Scientist: The target is a cupin domain-containing protein from Nitrosomonadaceae.
Target sequence: MIAGGVDQHFGAPPTPESYRKVTKMMKAILADLMQRIPGKASPEWPMGEPFALAFAHGTMSVEVSAPRDSDIQTPHDQDELYFIHTGRGEIVIAGERHVFEPGMVFFVAAHVEHRLENFSPDFTTWVVFWGPKGGEKSSGAAD
Binder starting sequence, our first reference: MKLYKTDGSATLFFNTNKDDLEEIVEGFQALARFLAKFKNPAVTLIPPDDPDEPEYLEVERVDD

A model of the two together, with the target as the first chain:
Amino acid sequence: MIAGGVDQHFGAPPTPESYRKVTKMMKAILADLMQRIPGKASPEWPMGEPFALAFAHGTMSVEVSAPRDSDIQTPHDQDELYFIHTGRGEIVIAGERHVFEPGMVFFVAAHVEHRLENFSPDFTTWVVFWGPKGGEKSSGAAD
Amino acid sequence: MKLYKTDGSATLFFNTNKDDLEEIVEGFQALARFLAKFKNPAVTLIPPDDPDEPEYLEVERVDD
């Protein structure tokens, strides 16, 4: 099925001509990122930042987050995705509670209140931010 | 948007300027399911020189 979905293929991707001059490659390995957590201590994170930046390019940034005690979140200026990697718990987005487990993805629009709660001690997630400040405009939204 | 999978890797070709939100979520969701199979995945972002071409995000197992 291709209508509105991802076109899936088995096998290695073709090597398009436009990629033969690629001089930037940004690679991150989960175990290496986890060695950096907790990161820098600050008043907001007195025990160190529970996340590590993998890489950033253009408007996109990718990080790994592994909070252990609490999740102190403020709304972000960009759209973001949480890619649950390990652990179980709950994410509250705009007041709606969702149970999460490995392999789930949650979209949080820019400026939307969200938090992570009741998560297991092995919780880790990838977080991707991208797009313009304030998020992409919703197509077809009436309100 | 296109996703290519092998036994130990997956590559998602995407363009956040052209793909709509539903495609972005579906594509990254498929990639996340593949990621969750590995205890120690590696993630690689390769942007093209031409901004009209898609970026690609590759996930692969790190041998252990």
Both the structures and the binding outcomes we discuss are computed predictions, and none has been measured. Estimate whether V43I/P54E improves, impairs or maintains binding.

Colleague: It likely maintains binding. Residue 43 is in the binder's third strand, where V43 pairs backbone to backbone with the target's A28 and packs against its F55 and W126. I43 keeps all of that. P54, in a loop, loses a backbone hydrogen bond to the target's Y19 when it becomes glutamate. That bond may count for little here, though with two mutations together a small gain could hide a small loss. The reference stays as it was.

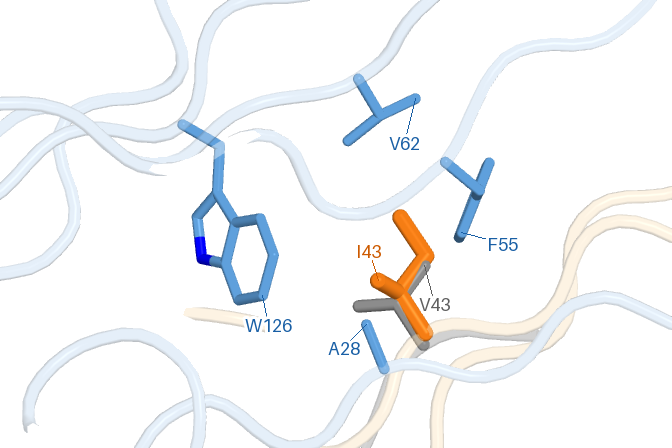
V43I in close-up, with the old side chain gray, the new one orange, and the target's A28, F55, V62 and W126 blue. Only one of the repeated predictions is pictured each time, with dashes for its possible hydrogen bonds; some don't hold up in repeat predictions, and the text doesn't count them.

Scientist: Had the designers chosen K2H, would the binder have held onto the target more firmly?

Colleague: No, about as firmly as before, by the prediction. K2 is in the binder's first strand and lies against the target's H9. H2 still packs there, reaches the target's D7 as well, and adds a hydrogen bond to H9. On paper that is a richer set of contacts, yet no gain is predicted, and the contacts don't say why. We keep K2 in the reference.

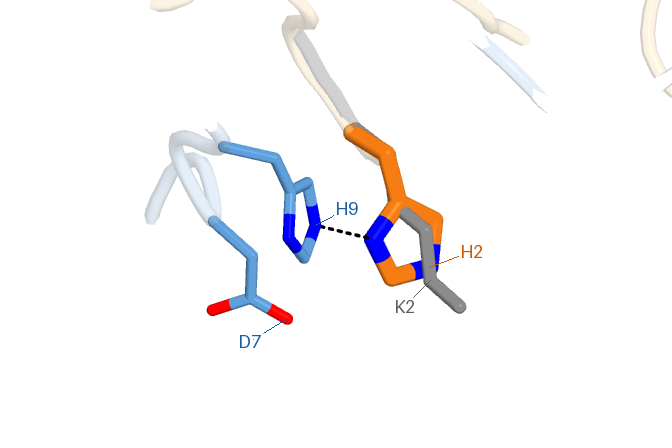
K2H in close-up, with the target's D7 and H9.

Scientist: I was wondering whether you might tell me if the A36S/E53D change makes this binder a weaker binder of the target.

Colleague: Yes, a weaker binder is predicted. A36, on the first helix, only grazes the target's H85, P102 and G103, and S36 settles against P102. E53, in a loop, has slight contact with the target's S18 and Y19, which the shorter D53 loses. Further off, V43 no longer packs on F55, L45 no longer packs on M26, and P54 drops its backbone hydrogen bond to Y19. Those losses fit the result, but the pair can't tell us which mutation is to blame. Neither is carried forward.

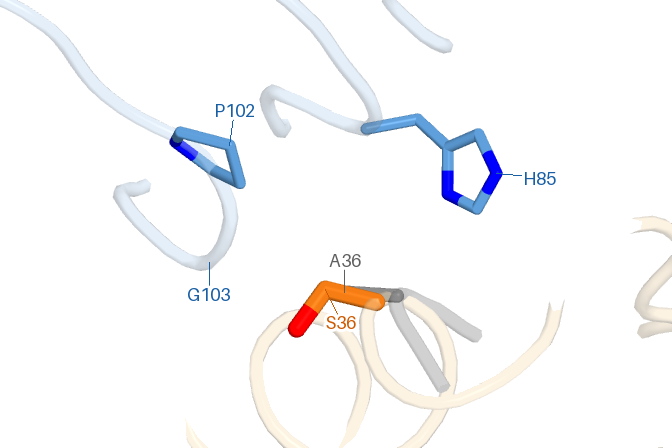
A36S in close-up, with the target's H85, P102 and G103.

Scientist: Is binding to the target worse or better with I24F?

Colleague: Neither; it is predicted to be unchanged. I24 is on the helix and packs on the target's W130. The larger F24 keeps W130 and spreads onto M60 and L81, while the neighbouring E23 comes to rest on the target's G5. Both side chains are greasy and suit this nonpolar patch, so the isoleucine may already do most of the job. The reference keeps I24.

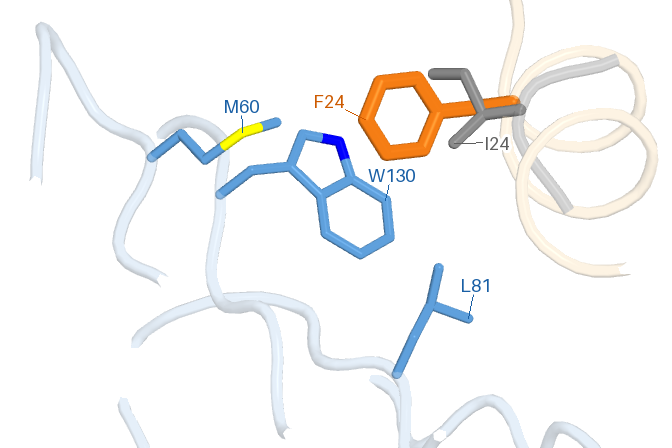
I24F in close-up, with the target's M60, L81 and W130.

Scientist: Estimate whether F14Y improves, impairs or maintains binding.

Colleague: It likely maintains binding. F14, in the second strand, packs on the target's M60, and Y14 does the same. The ring is what the two share, and the added hydroxyl makes no new contact with the target, which probably explains why so little changes. F14 remains in the reference.

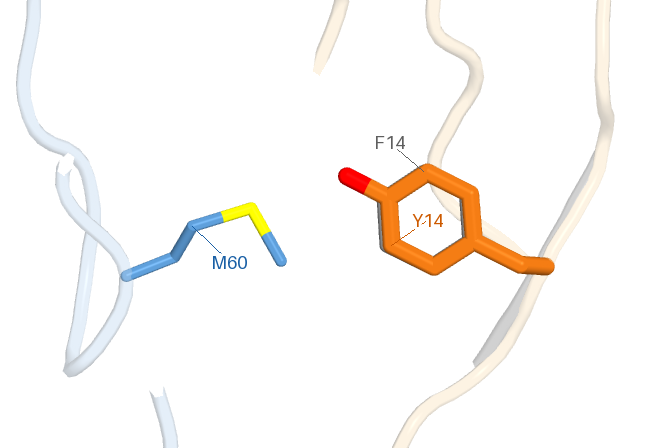
F14Y in close-up, with the target's M60.

Scientist: Had the designers chosen Y4K, would the binder have held onto the target more firmly?

Colleague: No, less firmly, according to the prediction. Y4 is in the first strand, and its ring covers the target's H9, A12, P13 and P14. K4 can't be placed with confidence, so none of those contacts can be counted on. Lysine has no aromatic ring to lay over the prolines, and its charge gains nothing obvious there, which is a plausible reason for the loss. Y4 stays.

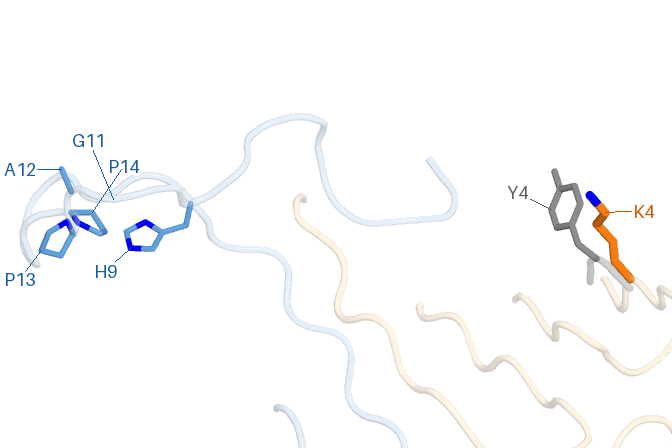
Y4K in close-up, with the target's H9, G11, A12, P13 and P14.

Scientist: I was wondering whether you might tell me if the M1Y/R33L change makes this binder a weaker binder of the target.

Colleague: Yes, and by a wide margin in the prediction. M1 begins the first strand, packing on the target's V6 and pairing through its backbone with the target's D7. R33, on the helix, has only slight contact with G103. In the variant neither Y1 nor L33 has a position the model is sure of, so the contacts can't explain the drop or divide it between the two. M1 has more to lose, but that is only a hint. Both original residues stay in the reference.

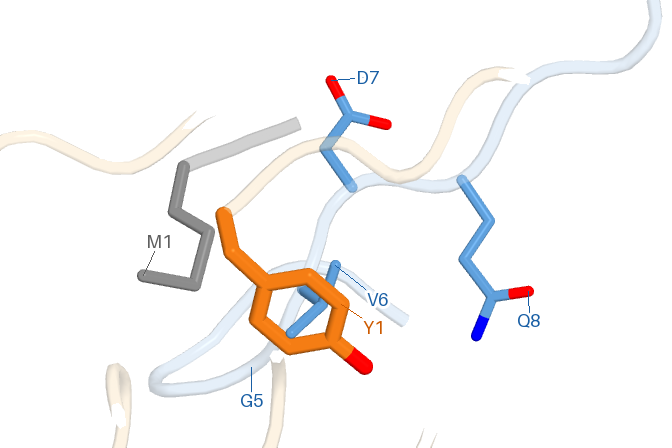
M1Y in close-up, with the variant laid onto the earlier design's pose and the target's G5, V6, D7 and Q8 shown.

Scientist: Is binding to the target worse or better with L57F/E58K?

Colleague: Better, by the prediction. Both residues are in the fourth strand, and neither does much directly: L57 brushes the target's F55, F57 brushes V62 instead, and residue 58 has no steady contact either way. The visible gains are nearby. I46 now packs on the target's P16, E53 forms a salt bridge with R20, and P54 moves its backbone hydrogen bond from Y19 to R20. The two mutations may help indirectly, but their shares can't be separated. Both are carried forward, so the reference now has F57 and K58.

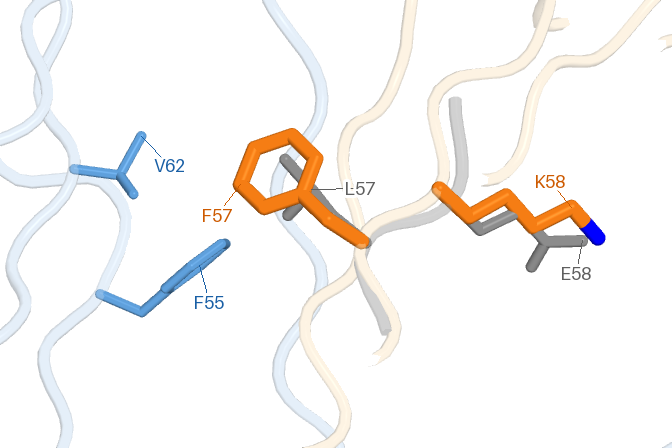
L57F and E58K in close-up, with the target's F55 and V62.

Scientist: With that new reference, estimate whether V43I alone improves, impairs or maintains binding.

Colleague: It likely maintains binding. I43 keeps the backbone pairing with the target's A28 and the packing on F55 and W126, just as V43 does. The extra carbon reaches no new target residue, which may be why it brings no benefit. This matches what we saw when the same mutation came paired with P54E. V43 stays in the reference.

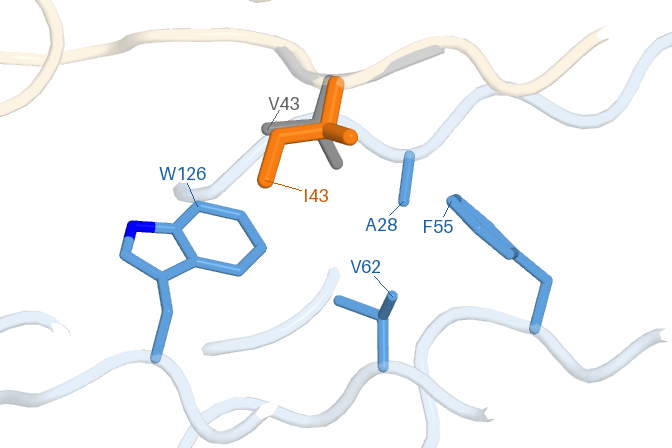
V43I in close-up, with the target's A28, F55, V62 and W126.

Scientist: Had the designers chosen A36V, would the binder have held onto the target more firmly?

Colleague: No, about as firmly as before, as far as the prediction goes. In this reference the helix residue A36 packs on the target's P102. V36 is a little larger and also reaches H85 and G103. There seems to be room for it, but the extra contact isn't predicted to pay. A36 is kept.

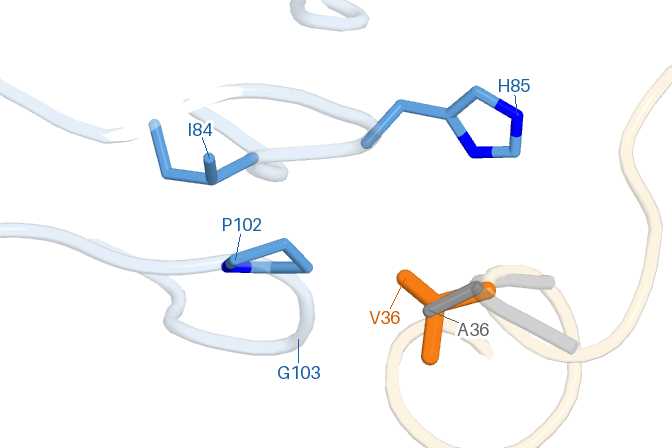
A36V in close-up, with the target's I84, H85, P102 and G103.

Scientist: I was wondering whether you might tell me if the D7Q change, in the binder, makes it a weaker binder of the target.

Colleague: Not weaker, just equivalent, in the prediction. The binder's D7 is in the loop after the first strand and has no steady contact with the target. Q7 has none either. Removing a negative charge where nothing is touched would be expected to matter little. The reference is unchanged.

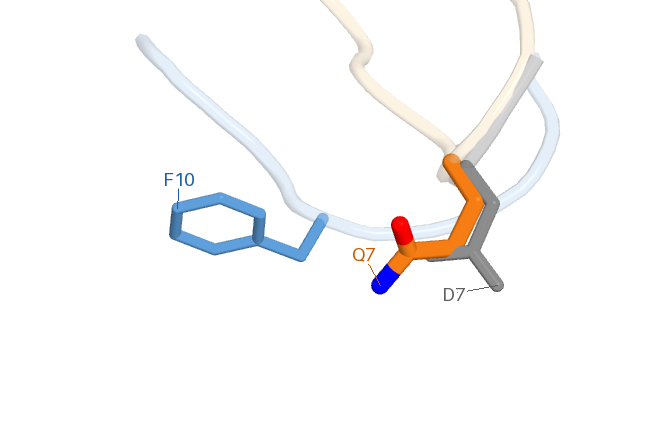
D7Q in the binder in close-up, with the target's F10.

Scientist: Is binding to the target worse or better with A42L?

Colleague: Worse, by the prediction. A42 is in the third strand, packed on the target's K27 and I29, and L42 touches the same two residues. The damage shows elsewhere: T6 leaves A12, P54 loses its backbone hydrogen bond to R20, and E60 loses its salt bridge with K27. Leucine's bulk may disturb the fit beside K27. A42 stays.

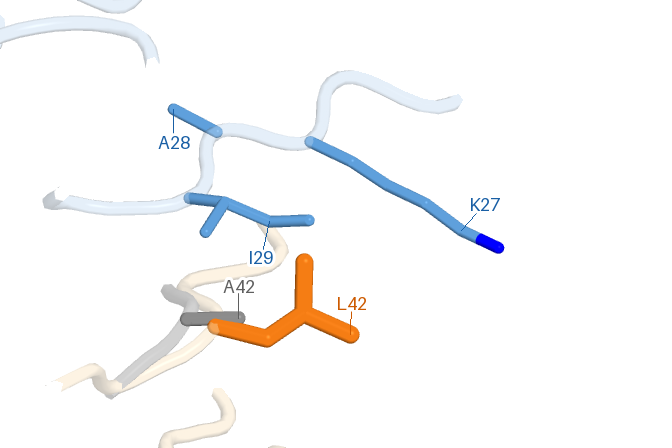
A42L in close-up, with the target's K27, A28 and I29.

Scientist: Estimate whether E60K improves, impairs or maintains binding.

Colleague: It likely impairs binding. E60, in the fourth strand, forms a salt bridge with the target's K27. K60 has no steady contact, and two positive charges would be expected to repel. Other contacts go too: I46 on P16, D49's hydrogen bond to T23, and E53's salt bridge with R20. F57 does gain packing on F55, evidently not enough to compensate. E60 is retained.

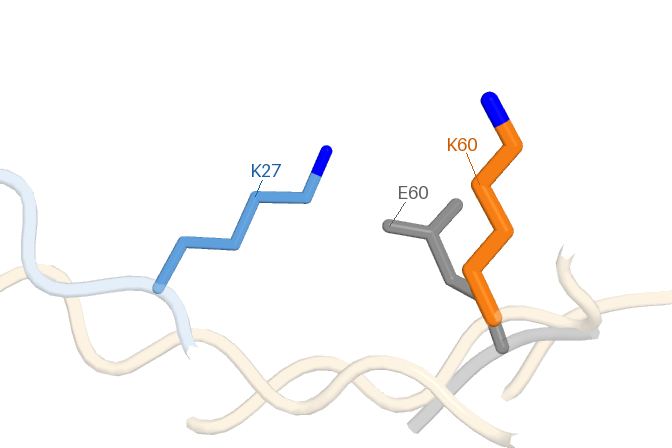
E60K in close-up, with the target's K27.

Scientist: Had the designers chosen L35Q, would the binder have held onto the target more firmly?

Colleague: Yes, much more firmly, by the prediction. L35 is on the helix and packs on the target's W126. Q35 packs on F83 and H85 instead, and its side chain hydrogen-bonds to W126 and to the backbone of I84. The likely reason is that glutamine can satisfy polar groups that leucine can't. Around it, E55 now packs on M60, and F57 on F83 and V128. Q35 joins F57 and K58 in the reference.

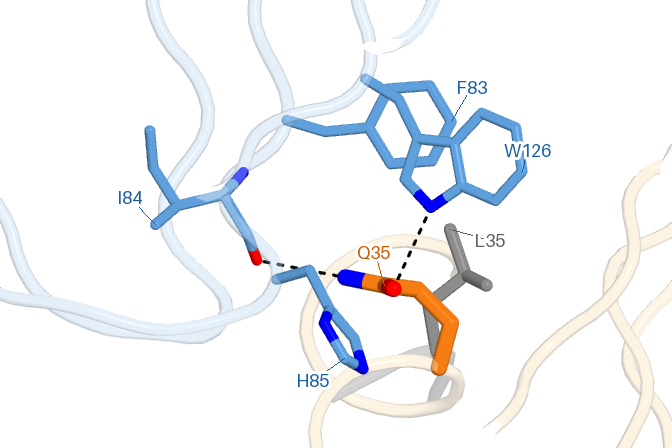
L35Q in close-up, with the target's F83, I84, H85 and W126.

Scientist: I was wondering whether you might tell me if the P47A change makes this binder a weaker binder of the target.

Colleague: Yes, a weaker binder is predicted. P47 follows the third strand and packs on the target's K24, M26 and H57. A47 keeps H57 and pairs backbone to backbone with K24, but no longer packs on M26. T16 also leaves W130, F28 leaves F83, and I46 loses its backbone hydrogen bond to R20. New contacts appear, including V25 on L81 and I46 on Y19, yet they don't make up for it. Alanine's smaller surface may be part of the cause. P47 stays.

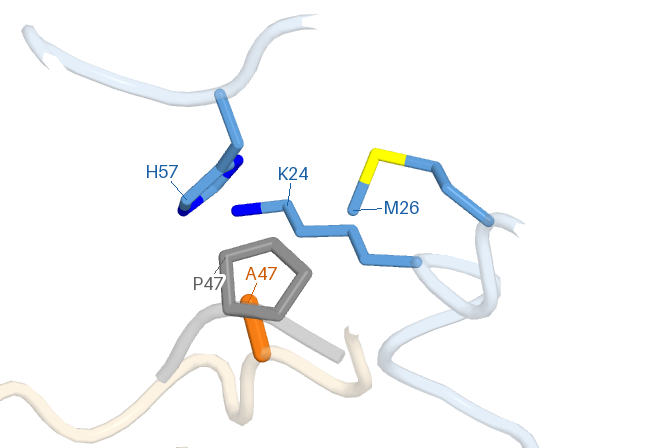
P47A in close-up, with the target's K24, M26 and H57.

Scientist: Is binding to the target worse or better with F57M?

Colleague: Worse, in the prediction. With Q35 in place, F57 packs on the target's V62, F83 and V128. M57 only skims M60 and V62. I46 also leaves P16 and E55 leaves M60, while T44 picks up K27. Methionine is greasy too, so the likely difference is the broad aromatic ring. The reference keeps F57.

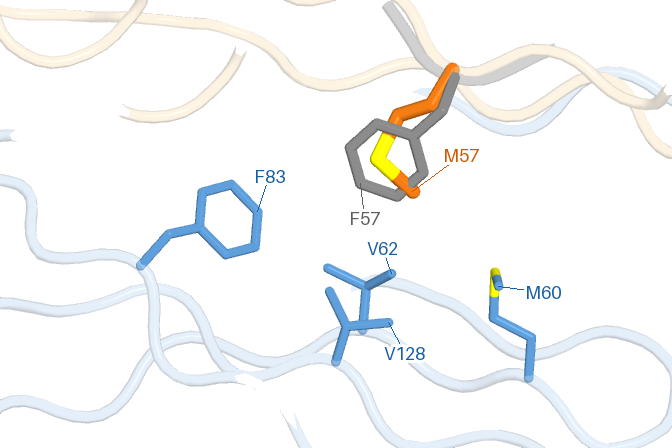
F57M in close-up, with the target's M60, V62, F83 and V128.

Scientist: Which design is the best overall, then?

Colleague: The starting design with L35Q, L57F and E58K, which is predicted to bind far better than the start.
Best design sequence: MKLYKTDGSATLFFNTNKDDLEEIVEGFQALARFQAKFKNPAVTLIPPDDPDEPEYFKVERVDD

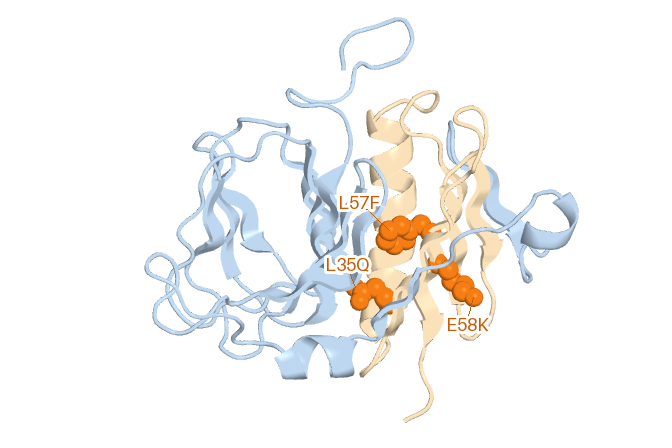
The whole final complex, with the target pale blue, the binder pale orange, and the side chains that differ from the start as orange spheres.

Scientist: So what does this target want from a binder?

Colleague: The predictions favor two strands that pair with the target's edges: M1, L3 and K5 along D7, H9 and G11, and P41, V43 and L45 along L30, A28 and M26. Between them, the helix covers a greasy surface that includes L81, F83 and F107.

Within that frame, position 35 favors a side chain that can both pack and hydrogen-bond, and glutamine clearly beats leucine. Position 4 wants an aromatic ring over P13 and P14, not lysine. Position 57 favors phenylalanine over methionine; its advantage over leucine is less certain, because it arrived with E58K. Position 60 should stay negative opposite K27, position 42 small, and position 47 proline rather than alanine.

Some places are forgiving. Valine or isoleucine serves at 43, isoleucine or phenylalanine at 24, phenylalanine or tyrosine at 14, alanine or valine at 36, and lysine or histidine at 2. More contacts there brought no predicted gain.

What to avoid is a positive charge facing K27, or extra bulk beside it. Be wary, too, of A36S with E53D and of M1Y with R33L, though neither pair shows which mutation does the harm.